A phenylalanine on a loop, followed by a proline and another phenylalanine, marks our site on PemK, a growth inhibitor from Bacteroidota. All structures and binding effects here are model predictions, and experiments might tell a different story.

The target: MMYNQGDIVIIKFPFSDLPEVKKRPALVISNDKVNCTGDYLLVQITSKIKNDGLSFKLSPEDFVNNKSLPLESYIRLHKIFLLNSNLILSKATSIKDVCLSEITKNIIKLIN

The starting binder, a nanobody: EVQLVESGGGLVQPGRSLTLSCAASGFILGLYMMGWYRQAPGKQRELVAAILWGDTGYADSVKGRFTISRDNAKNSIYLQMNSLRPEDTALYYCARIVVSDGESGNVWGQGTQVTVSS

Numbering runs sequentially along each chain, not by an antibody scheme. That phenylalanine is target Phe13, and binder Met33, Ala50, Leu52 and Asp55 gather around it. The binder's recognition loops are CDR1, CDR2 and CDR3. Each round edits the reference, meaning the best design so far, and is judged against it.

Q: Could p.Ile51Met give the binder a tighter hold on the target?

A: No, the predicted hold stays similar. Either side chain at this CDR2 position only grazes target Phe13, although binder Ala50 loses its contact with that ring. The start remains the reference.

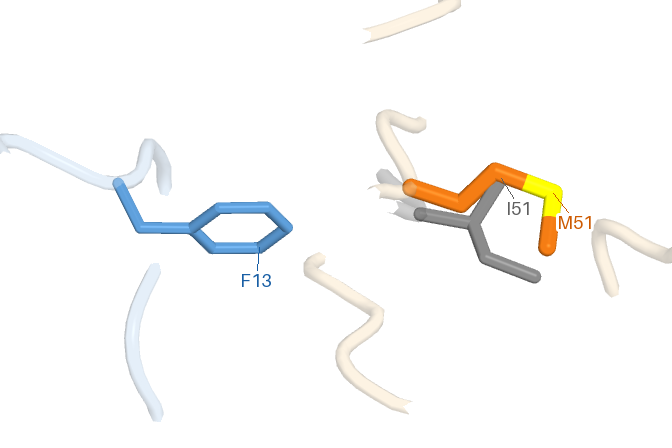
The p.Ile51Met edit beside target Phe13, with the old side chain gray, the new orange and the target blue. Dashes in these pictures mark polar contacts in a single prediction; the description keeps to bonds found in a majority of the models.

Q: Is p.Met33Phe/p.Trp53Gln worse at binding than the reference?

A: Yes, it is predicted to be worse. In the reference, CDR1's Met33 rests on target Phe13 and Pro14, while CDR2's Trp53 lies against target Lys79 and Phe81 and hydrogen-bonds to the Ile80 backbone. The variant cannot be placed reliably, and neither edit can be blamed alone.

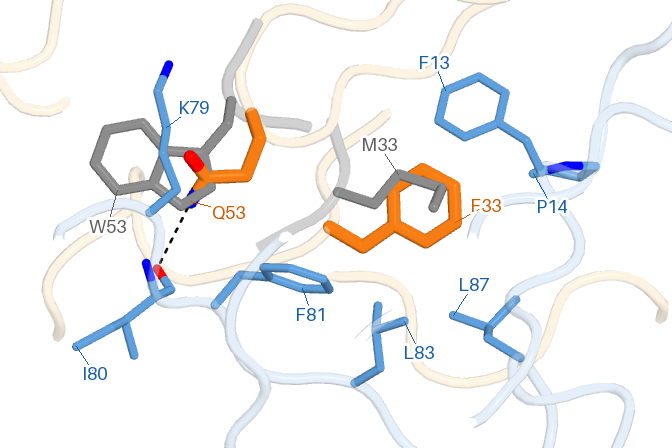
The p.Met33Phe/p.Trp53Gln edits with target Phe13, Pro14, Lys79 and Phe81.

Q: Does p.Gly30Ser weaken or strengthen the binder's grip?

A: It strengthens the modelled grip and is carried forward. This CDR1 glycine has no steady contact; serine brushes target Ile80, and binder Ser100 gains contact with target Leu87. Serine may steady the loop, being less flexible, but its own contact explains little.

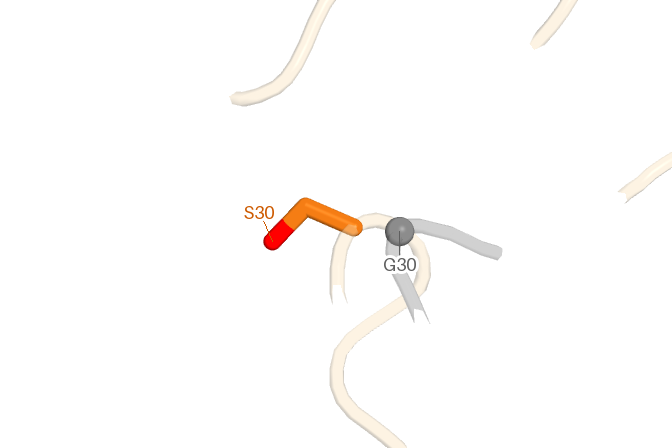
A close-up of p.Gly30Ser.

Q: For binding, is p.Trp53Gln/p.Thr56Pro an improvement or a regression?

A: Neither; it is predicted to perform on par, and the reference stands. In CDR2, tryptophan's contact with target Lys79 gives way to glutamine's with Phe81. Proline skims target Phe13, as threonine does, and also Arg24. Binder Asp55 and Ser100 lose their packing on target Phe13 and Leu87, respectively. Tryptophan thus seems replaceable, at least in this pairing.

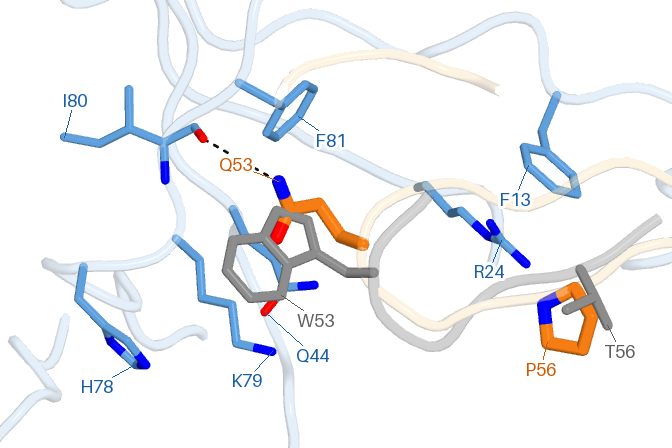
The p.Trp53Gln/p.Thr56Pro edits with target Phe13, Arg24, Lys79 and Phe81.

Q: Could p.Val98Ser tighten the hold?

A: No, the computed hold is far looser. CDR3's Val98 sits against Asn84 on a target strand, and with serine no dependable arrangement emerges. Perhaps serine gives up that packing and offers nothing in return.

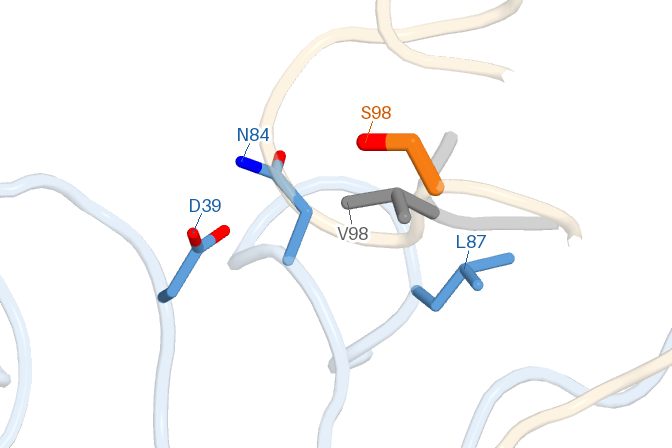
The p.Val98Ser variant overlaid on the reference pose, near target Asp39, Asn84 and Leu87.

Q: Is p.Trp53Glu worse at binding than the reference?

A: Yes, far worse by prediction. Binder Trp53 leans on target Lys79, so we might imagine glutamate forming a salt bridge, yet the complex becomes uncertain. A nearby lysine may not repay the cost of stripping water from a carboxylate.

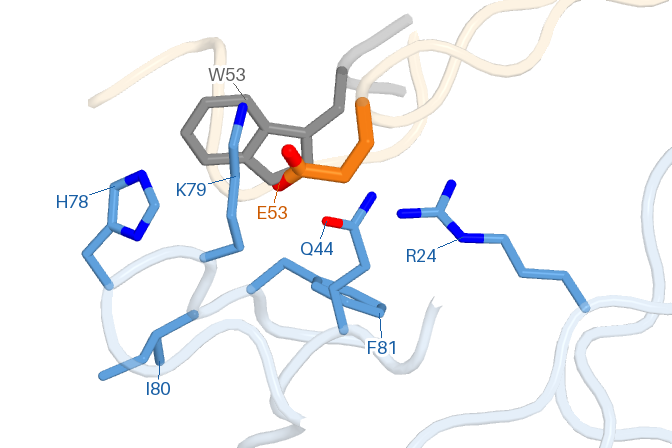
The p.Trp53Glu edit with target Lys79, Ile80 and Phe81.

Q: Can you tell whether p.Gly57Ile weakens or strengthens the grip?

A: It greatly weakens the predicted grip. CDR2's Gly57 lightly touches target Phe13, Pro14 and Phe15, and the isoleucine variant has no trustworthy placement. This side chain may be too large for the space beside that loop.

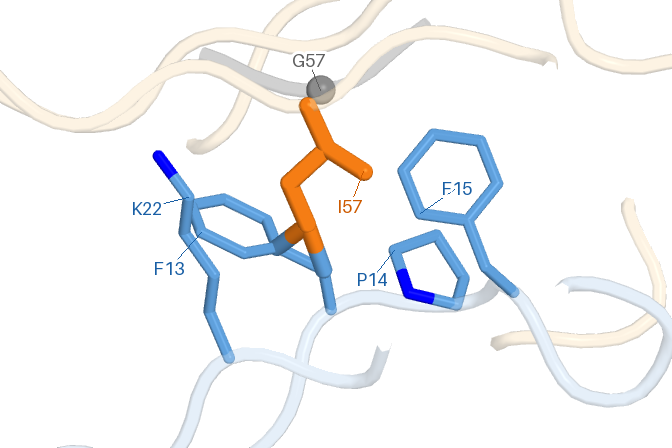
The p.Gly57Ile edit with target Phe13, Pro14, Phe15 and Lys22.

Q: Is p.Val98Gly an improvement or a regression?

A: An improvement in predicted binding, and our new reference. Valine's packing against target Asn84 becomes a hydrogen bond between the backbones. Binder Trp53 regains its bond to target Ile80, binder Val99 moves from target Asn86 to Leu82, and binder Ser100 trades target Leu87 for a backbone hydrogen bond to Asp39. Glycine plausibly allows a close approach to the strand that neither valine nor serine permits.

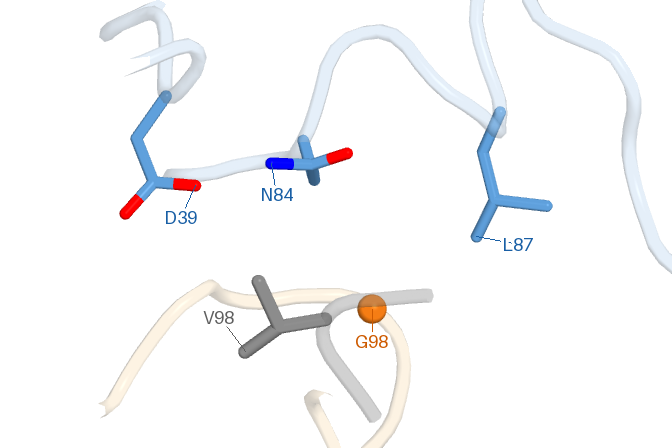
The p.Val98Gly edit with target Asp39, Asn84 and Leu87.

Q: Could p.Gly57Tyr give a tighter hold?

A: No, a much looser one is expected. Glycine just reaches the target's Phe13 loop, whereas tyrosine leaves the binding geometry unresolved. An aromatic ring might seem suited to neighbouring phenylalanines, but this one probably lacks room.

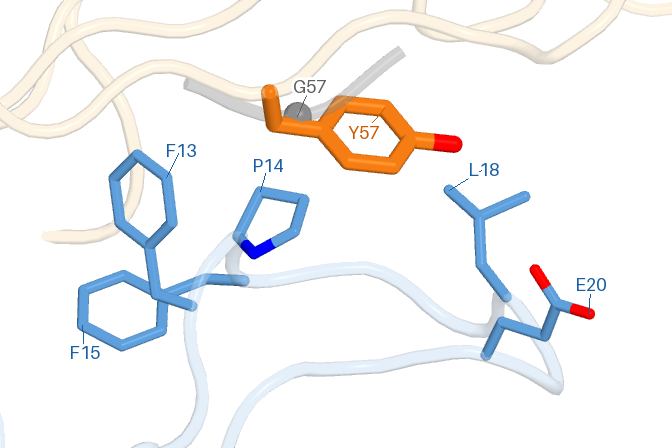
The p.Gly57Tyr edit with target Phe13, Pro14 and Phe15.

Q: Does p.Ile51Phe/p.Asp55Ser bind worse than the reference?

A: Yes, far worse in the model. Binder Ile51 hardly meets target Phe13, but Asp55 presses against that ring and forms a salt bridge with target Arg24. The variant yields no reliable complex. Lost charge pairing, added bulk in CDR2, or both could be responsible.

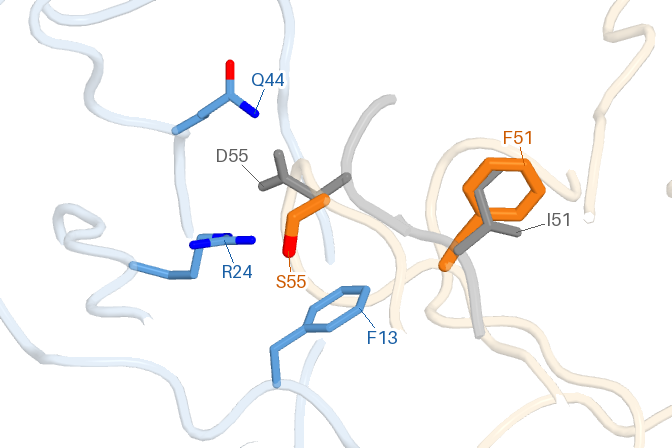
The p.Ile51Phe/p.Asp55Ser variant overlaid on the reference pose, near target Phe13, Arg24 and Gln44.

Q: Does p.Tyr32Phe/p.Gly57Val weaken or strengthen the grip?

A: It greatly strengthens the predicted grip, and both edits are kept. CDR1's residue 32 sheds its hydroxyl and stays against target Leu82. Where glycine makes only glancing contact, binder Val57 packs against target Phe13, Phe15 and Lys22. Meanwhile, binder Met33 loses target Pro14 and Leu87, and binder Ser100 loses its bond to target Asp39. Valine may fill a space too small for isoleucine or tyrosine, but neither edit is tested alone, so the credit belongs to the pair.

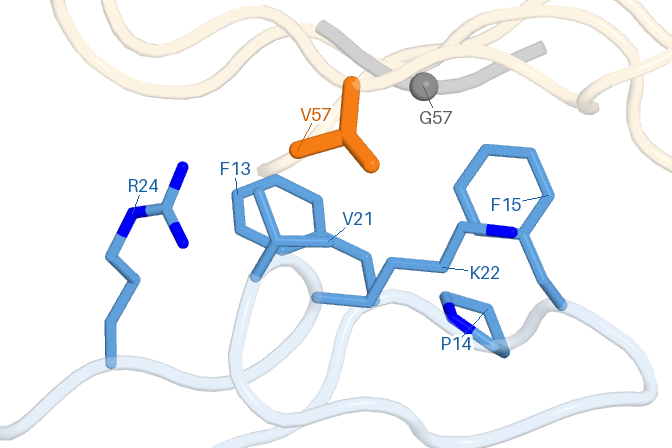
The p.Gly57Val edit with target Phe13, Phe15 and Lys22.

Q: In terms of binding, is p.Leu52His an improvement or a regression?

A: A large predicted regression. CDR2's Leu52 nestles against target Phe13 and Phe81, and with histidine the binder's position is in doubt. A flat, polar ring is probably a poor substitute on this greasy surface.

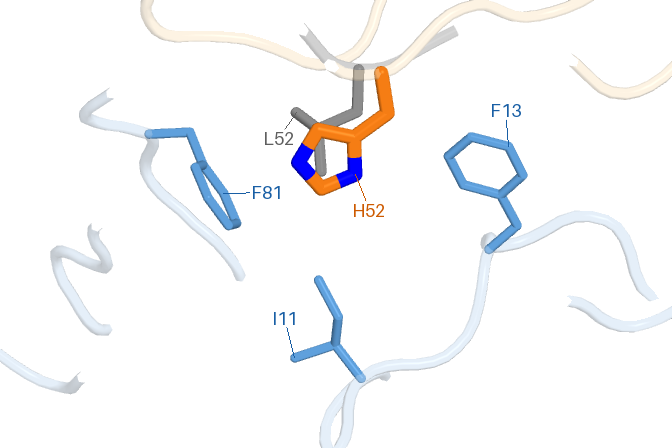
The p.Leu52His edit with target Ile11, Phe13 and Phe81.

Q: Could p.Ala50Phe make the binder hold more tightly?

A: No, the modelled hold is far looser. This CDR2 alanine already reaches target Phe13 with just a methyl group. The variant finds no convincing fit, which suggests that a whole ring crowds the interface.

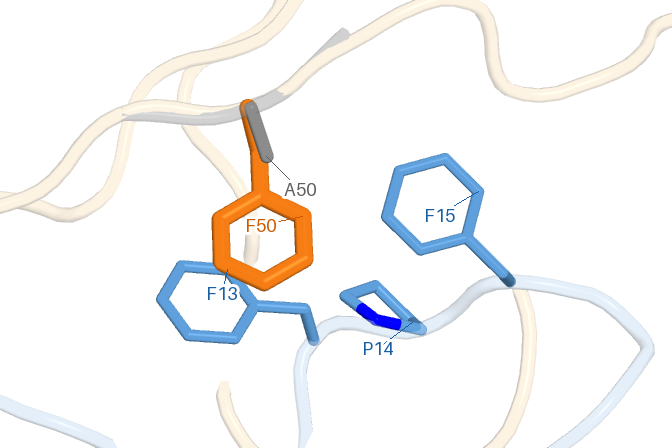
The p.Ala50Phe variant overlaid on the reference pose, near target Phe13, Pro14 and Phe15.

Q: Is p.Trp53Val worse at binding than the reference?

A: Yes, it is computed to be far worse. Binder Trp53 now spans target Lys79, Ile80 and Phe81 and hydrogen-bonds to the Ile80 backbone; the variant has no clear binding mode. Valine lacks the reach and the side-chain hydrogen-bond donor that tryptophan and glutamine share, which may explain the loss.

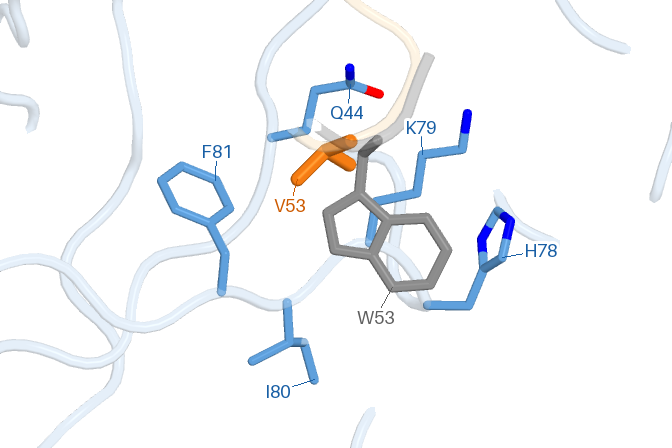
The p.Trp53Val edit with target Lys79, Ile80 and Phe81.

Q: Would you say p.Asp55Ile/p.Gly98Asn weakens or strengthens the grip?

A: It sharply weakens the expected grip. In the reference, binder Asp55 pairs with target Arg24, and binder Gly98 bonds to the backbone of target Asn84. The variant's contacts are too uncertain to read. Isoleucine removes the charge and asparagine restricts the backbone, so either could matter.

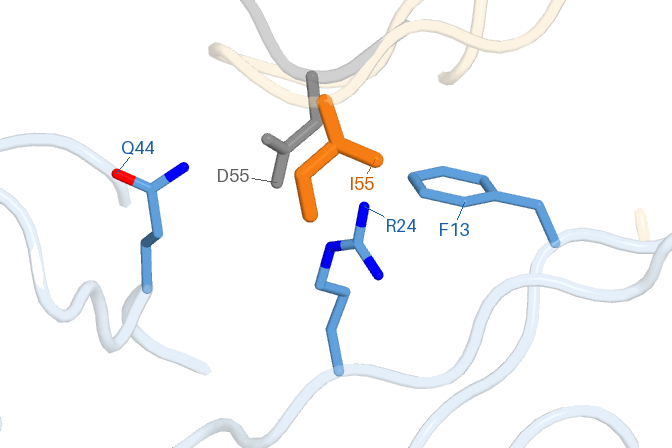
The p.Asp55Ile edit with target Phe13, Arg24 and Gln44.

Q: Is p.Leu31Asn an improvement or a regression?

A: A regression in predicted binding. This CDR1 residue keeps its backbone hydrogen bond with target Leu82, and asparagine adds a bond to the backbone of target Ile80. The contacts do not explain the decline; an extra hydrogen bond guarantees nothing.

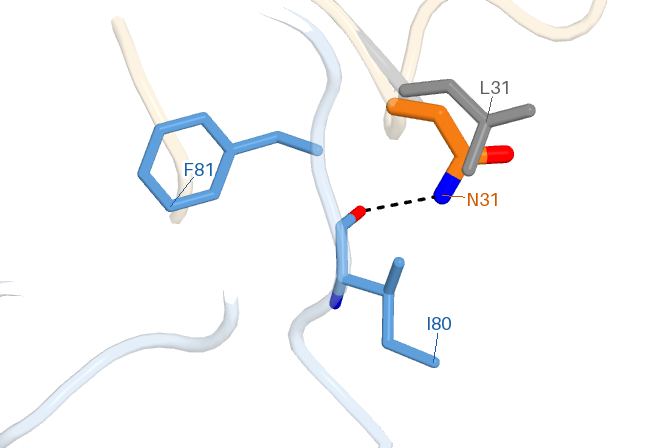
The p.Leu31Asn edit with target Ile80 and Phe81.

Q: Could p.Met33Ile give the binder a tighter hold?

A: No, the predicted hold is much looser. Binder Met33 lies against target Phe13 and Leu83, while the isoleucine variant cannot be positioned with confidence. Both residues are hydrophobic, so methionine's flexible, unbranched shape probably matters.

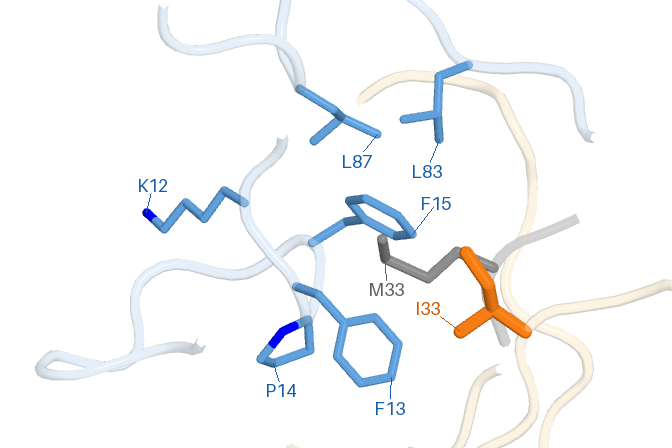
The p.Met33Ile edit with target Phe13, Pro14 and Leu83.

The best design overall carries p.Gly30Ser/p.Tyr32Phe/p.Gly57Val/p.Val98Gly. It is predicted to bind far better than the start, and its interface is modelled with confidence.

Its sequence: EVQLVESGGGLVQPGRSLTLSCAASGFILSLFMMGWYRQAPGKQRELVAAILWGDTVYADSVKGRFTISRDNAKNSIYLQMNSLRPEDTALYYCARIGVSDGESGNVWGQGTQVTVSS

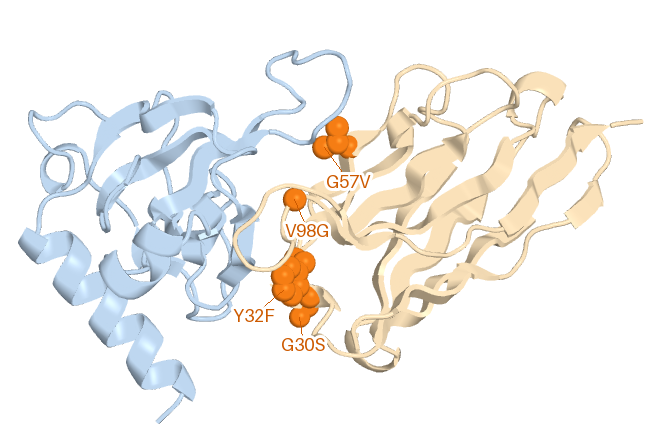
The whole final complex, with the target pale blue, the binder pale orange and the side chains that differ from the start as orange spheres.

So what does this target want from a binder? Around target Phe13 and its neighbours, the predictions favor closely sized nonpolar side chains: flexible Met33, small Ala50, aliphatic Leu52 and compact Val57, the last in company with binder Phe32 on target Leu82. Binder Leu47, Ala59 and Ile97 also cover the Phe13 loop, though no round tests them.

Along the target strands, they favor a long side chain with a hydrogen-bond donor at binder position 53, and glycine at 98 for backbone pairing with target Asn84. In CDR1 they prefer serine to glycine at 30 and leucine to asparagine at 31. Binder Asp55 looks worth keeping opposite target Arg24, although it is only ever replaced alongside another edit.

They argue against bulk at binder position 50, isoleucine or tyrosine at 57, histidine at 52, isoleucine at 33, glutamate or valine at 53, and serine at 98. On this surface, the predictions favor matching size and shape as well as chemistry.